Scientist: How does a minibinder grip a surface where hydrophobic patches lie among positive charges and exposed loop backbone? The target is a tautomerase cis-CaaD-like domain-containing protein from Aspergillaceae.

Target: MPDWRIYHPSGTFTDPDQREKLSQAITSIYTRVGLPAFYVVVLFIEMPSATMYRAGFPCSTKGKKPFVRLTFSHIARHFPPGESPQRTRFMNNVHDTLKPFIADKGYDWEVNGEELEREFVHINGLRIPPTGSEDEKRWSRDNEPSPWGPYLTE

Starting binder: SELEEKIREIFDGIVEKLEEKGGEPFFKDYEEMYKFFEEELADLDEELEDFKELFFEYIDIYGYDIAPQLKTKEDIEDFLENVLENYMQ

Modelled complex:
Amino acid sequence: MPDWRIYHPSGTFTDPDQREKLSQAITSIYTRVGLPAFYVVVLFIEMPSATMYRAGFPCSTKGKKPFVRLTFSHIARHFPPGESPQRTRFMNNVHDTLKPFIADKGYDWEVNGEELEREFVHINGLRIPPTGSEDEKRWSRDNEPSPWGPYLTE
Amino acid sequence: SELEEKIREIFDGIVEKLEEKGGEPFFKDYEEMYKFFEEELADLDEELEDFKELFFEYIDIYGYDIAPQLKTKEDIEDFLENVLENYMQ
Repeated sequence: MPDWRIYHPSGTFTDPDQREKLSQAITSIYTRVGLPAFYVVVLFIEMPSATMYRAGFPCSTKGKKPFVRLTFSHIARHFPPGESPQRTRFMNNVHDTLKPFIADKGYDWEVNGEELEREFVHINGLRIPPTGSEDEKRWSRDNEPSPWGPYLTE
Repeated sequence: SELEEKIREIFDGIVEKLEEKGGEPFFKDYEEMYKFFEEELADLDEELEDFKELFFEYIDIYGYDIAPQLKTKEDIEDFLENVLENYMQ
């Protein structure tokens, strides 16, 4: 459900322990408020350094900091539109969570998020149960999807 | 637990207030819901500050989608129980 894509140049995030710790830190943003842990997907997408461009030039230019671009998609969860202290507080939490792994390593970075509709997501071919429902609570306890309600697809 | 019981007593009072207020849904929009809970939880004992922090973090993430769905007593009770269960785990 939260889908995180981390585009990083070759030579960064090479240690599996580092990747696991970052993935767990991102996951905790959501599990702290009761989201099933398996909803959180974190993809480390290694980019050949010469294929990442900013300002019309390769990020691999000699003397430049490595550049990491993170995007996240929230499905069926929306913040209030317009000016939103909720979005600000969330992005501050994202900043604090990510900083030790990225900025403190001397990398430049950008983070952006988007919100997607519930109707456009399936997990193992299943529709997502209603927020806070007994089925979602079961999914959280089991940390895996399972058939539920009138929206069975298998 | 003693802490859980205190929270449930606070929640019982909230449910009673919302039943007296009436409405279907109880809140016109997210802003009304946020202000209601901000006021109701303003003066909690120091031991409940961690709970209050989690409550509003939950509201920050879920509140916009949940607010129009809080139409009945059961809806409020289910919402509050969800927050409590997340806090106690």

Colleague: It must bury those patches while satisfying the polar groups around them. All structures and binding outcomes here are computed, not measured.

Scientist: Each mutant builds on the incumbent, the best binder so far. Consider D60Q. In helix 3, D60 touches target Q86 and forms a salt bridge with target R89. Does the mutation raise, lower, or preserve binding?

Colleague: Lowers it, by prediction, so the starting design stays. No reliable pose emerges, but neutral glutamine cannot form that salt bridge, a likely cost.

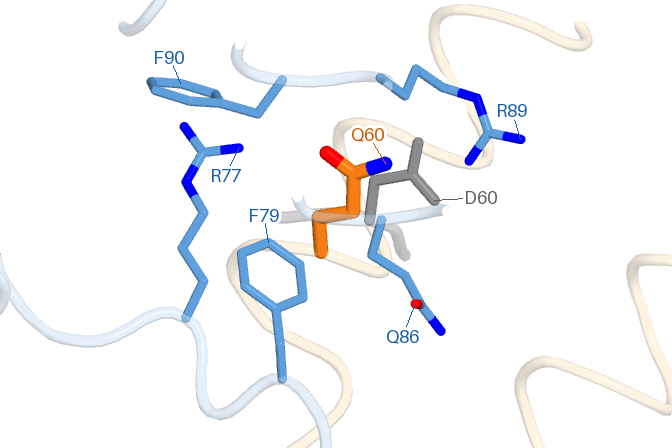
D60Q near target Q86 and R89, with the old side chain gray, the new orange and target residues blue. Here and below, any dashes link polar atoms that lie close in one sampled model; the description keeps to bonds found in a majority of the models.

Scientist: Does D60N/E85H bring stronger binding? It alters that same aspartate and helix 4's E85, which pairs with target K137.

Colleague: No, predicted binding weakens. The pose is uncertain; removing two acids that face positive charges plausibly hurts, though their shares are inseparable.

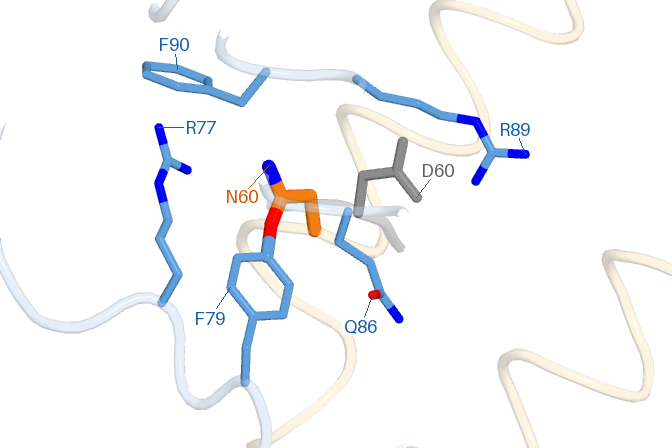
D60N near target F79, Q86 and R89.

Scientist: In helix 4, N82 hydrogen-bonds to the target's G132 backbone and K137. Is N82L a poorer binder?

Colleague: No, an equivalent one in the predictions, and it is not kept. Leucine only grazes those residues, while binder I61 gains contact with target F79 and F90, perhaps compensating.

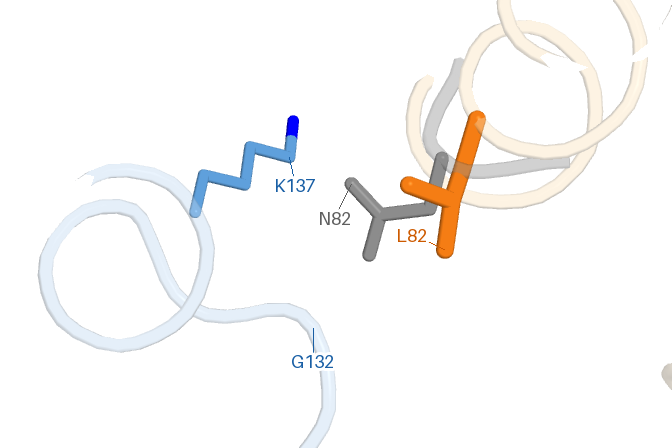
N82L beside target G132 and K137.

Scientist: Consider N86A, where helix 4's asparagine rests against target V33. What happens to binding?

Colleague: Predicted binding rises, making this the incumbent. Alanine still touches V33, and binder Q89 gains a hydrogen bond to target T31's backbone. A methyl group probably suits valine better than a polar amide does.

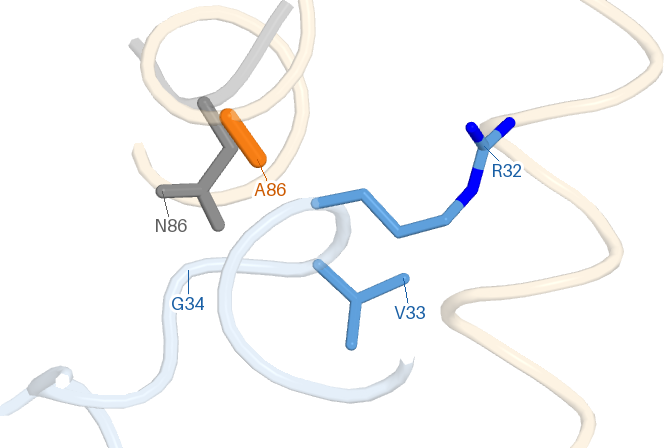
N86A beside target R32, V33 and G34.

Scientist: Helix 2's Y30 touches target P80 and hydrogen-bonds to target Q86; helix 3's Y64 lies along target H78 through P81. Does Y30L/Y64L strengthen binding?

Colleague: No, modelled binding weakens, with no dependable pose. Aromatic rings often stack well on proline, and leucine may be a poor substitute at either position or both.

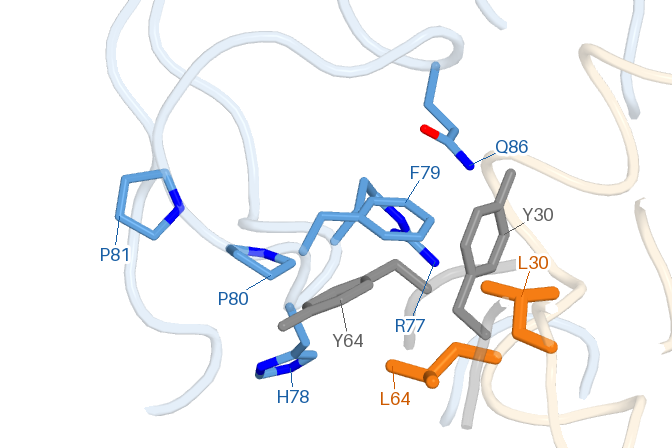
Y30L/Y64L around target H78, F79, P80, P81 and Q86.

Scientist: L3, in helix 1, has no lasting target contact. Is L3I a poorer binder?

Colleague: No, it is predicted to be equivalent, so the incumbent stays. Isoleucine also sits off the interface, where such a conservative swap probably matters little.

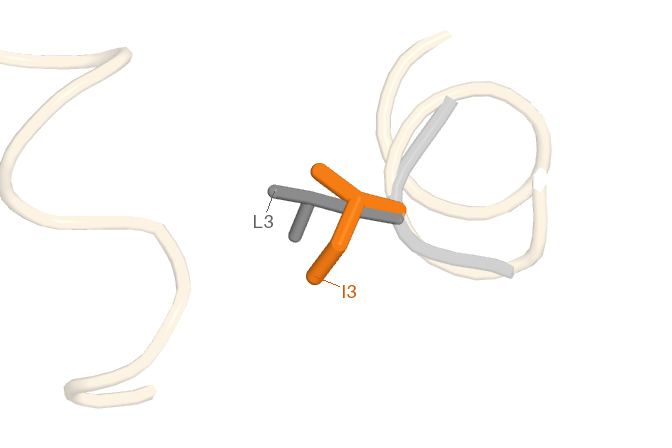
L3I, with no target residue close enough to draw.

Scientist: Consider Y62N/V83I. Helix 3's Y62 touches target V33 and T131 and hydrogen-bonds to V33's backbone; helix 4's V83 makes no regular target contact. Does binding rise, fall or hold?

Colleague: It rises greatly in the predictions, and both mutations join N86A. N62 keeps the backbone bond and adds one to target R77, while I83 remains off the interface. Binder D65 and I66 settle against target T131, though D65 stops packing against target H78. The smaller polar residue may let the helix seat better, but isoleucine could also contribute from within the binder.

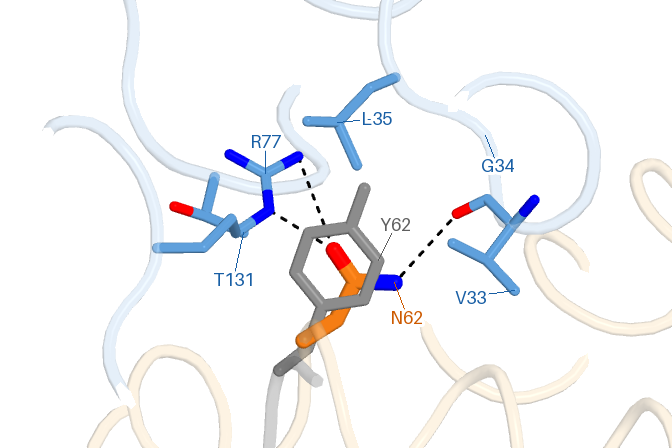
Y62N among target V33, R77 and T131.

Scientist: Helix 3's Q69 just brushes target T131. Does Q69R bind more strongly than the incumbent?

Colleague: No, predicted binding matches, and it is set aside. Arginine reaches target P130 and hydrogen-bonds to T131's backbone. These added contacts bring no evident benefit, perhaps because fixing a flexible side chain has a cost.

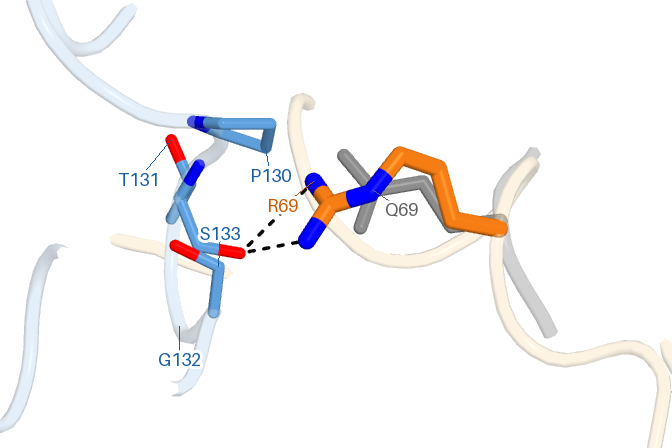
Q69R beside target P130 and T131.

Scientist: In helix 3, I61 touches target V33, R77 and F90. D65 touches target R77 and T131 and hydrogen-bonds to target H78's backbone and side chain. Is I61M/D65Y a poorer binder?

Colleague: Yes, poorer by prediction. Methionine keeps isoleucine's partners and adds the target's Y30 and F79. Tyrosine touches target R118 and T131 but loses the H78 bonds. That loss may outweigh the extra packing, although neither mutation is isolated.

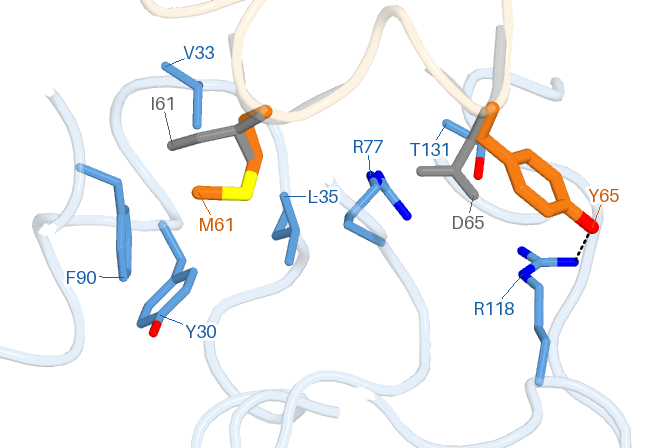
I61M/D65Y among target V33, R77, F90, R118 and T131.

Scientist: Consider I61K/N62D, replacing that isoleucine and the asparagine bonded to target V33 and R77. Which way does binding go?

Colleague: Sharply down in the predictions, without a trustworthy pose. Lysine would bring charge into a hydrophobic patch beside an arginine, and aspartate cannot donate a hydrogen bond to a backbone carbonyl. Either could be responsible.

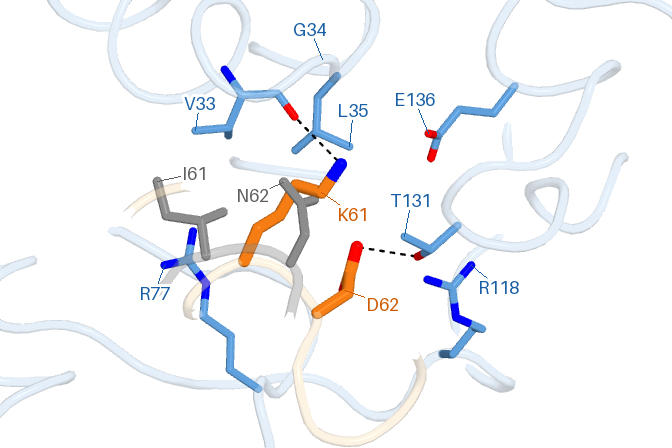
I61K/N62D near target V33, L35 and R77.

Scientist: Helix 4's I76 has no persistent target contact. Does I76L strengthen binding?

Colleague: No, computed binding matches the incumbent, which stays. Leucine does not engage the target either, and probably fills a similar role in the fold.

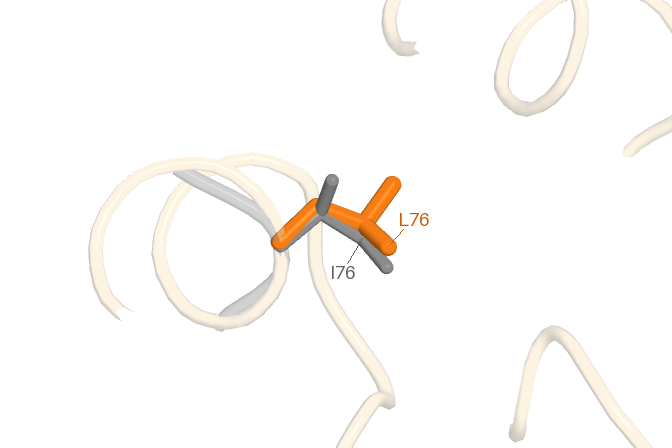
I76L, with no target residue near enough to show.

Scientist: Binder D60 still pairs with target R89, and N62 bonds to target V33 and R77. Is D60V/N62T a poorer binder?

Colleague: Yes, it is predicted to be far poorer. Valine touches target F79, Q86 and F90, and threonine touches target T131, but the original salt bridge and hydrogen bonds vanish. Binder Y30 also loses its bond to Q86. New contacts, including a salt bridge between binder D65 and target R118, apparently cannot replace that polar network.

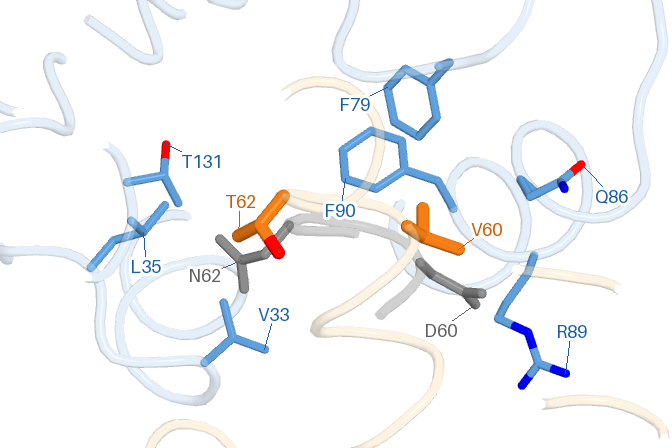
D60V/N62T among target V33, Q86, R89, F90 and T131.

Scientist: Consider E31D, at a helix 2 position without steady target contact. Does binding change?

Colleague: Predicted binding is preserved, and the incumbent stands. Aspartate stays off the interface too. Binder E85 loses its salt bridge to target K137, suggesting that pairing is dispensable.

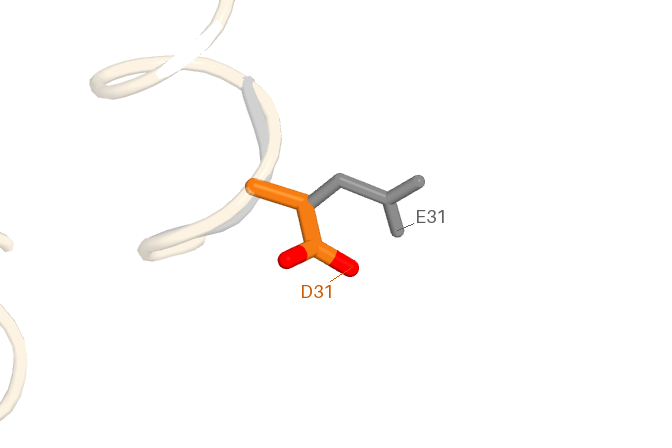
E31D, with no target residue within drawing range.

Scientist: Binder Y30 meets target P80 and Q86, while helix 3's Y58 leans on target V33. Does Y30S/Y58P bring stronger binding?

Colleague: No, expected binding weakens severely, and the pose is unresolved. Serine lacks the ring's packing surface, and proline may distort the main binding helix; the blame cannot be divided.

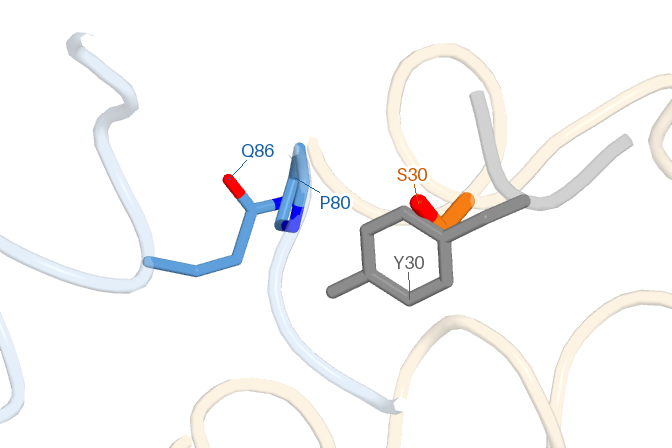
Y30S beside target P80 and Q86.

Scientist: Helix 2's Y34 hydrogen-bonds to target R89, and I61 nestles against target V33, R77 and F90. Is Y34A/I61K a poorer binder?

Colleague: Yes, far poorer as modelled. The binder shifts, alanine loses the R89 bond, and lysine touches target V33, L35 and R77. Binder N62 loses its R77 bond, and binder E57 its packing against target R32 and V33. Both mutants containing I61K fare very badly, suggesting that charge is unwelcome there, though it never appears alone.

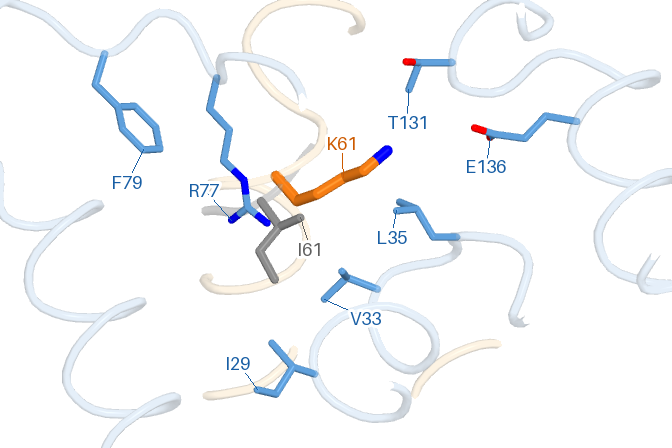
I61K among target V33, L35 and R77.

Scientist: Which design is best overall?

Colleague: N86A/Y62N/V83I, predicted to bind far better than the start: SELEEKIREIFDGIVEKLEEKGGEPFFKDYEEMYKFFEEELADLDEELEDFKELFFEYIDINGYDIAPQLKTKEDIEDFLENILEAYMQ

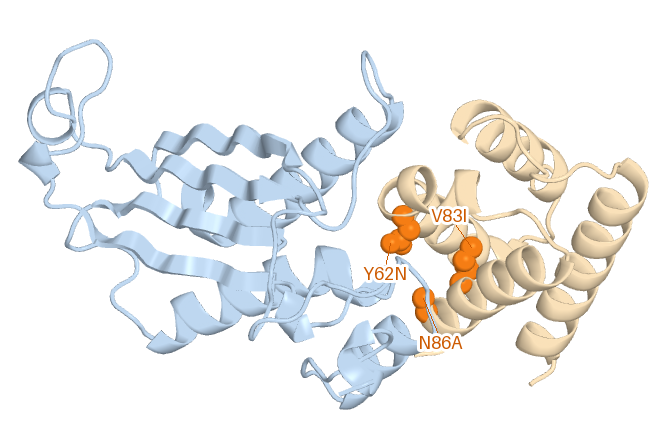
The final complex, with the target pale blue, the binder pale orange and mutated side chains as orange spheres.

Scientist: What does this target want from a binder?

Colleague: The predictions favor an interface carried by binder helix 3: an acid at 60 facing target R89, hydrophobic isoleucine at 61, asparagine at 62 linking target V33 and R77, and aspartate at 65 bonding to target H78. Around these, they favor small, nonpolar alanine at binder 86 and retaining the binder's tyrosines at 30, 34, 58 and 64. Positions 60 and 86 have the cleanest evidence; the others rest on paired mutations. The predictions argue against lysine at 61, proline within helix 3, and trading that helix's polar bonds for extra packing.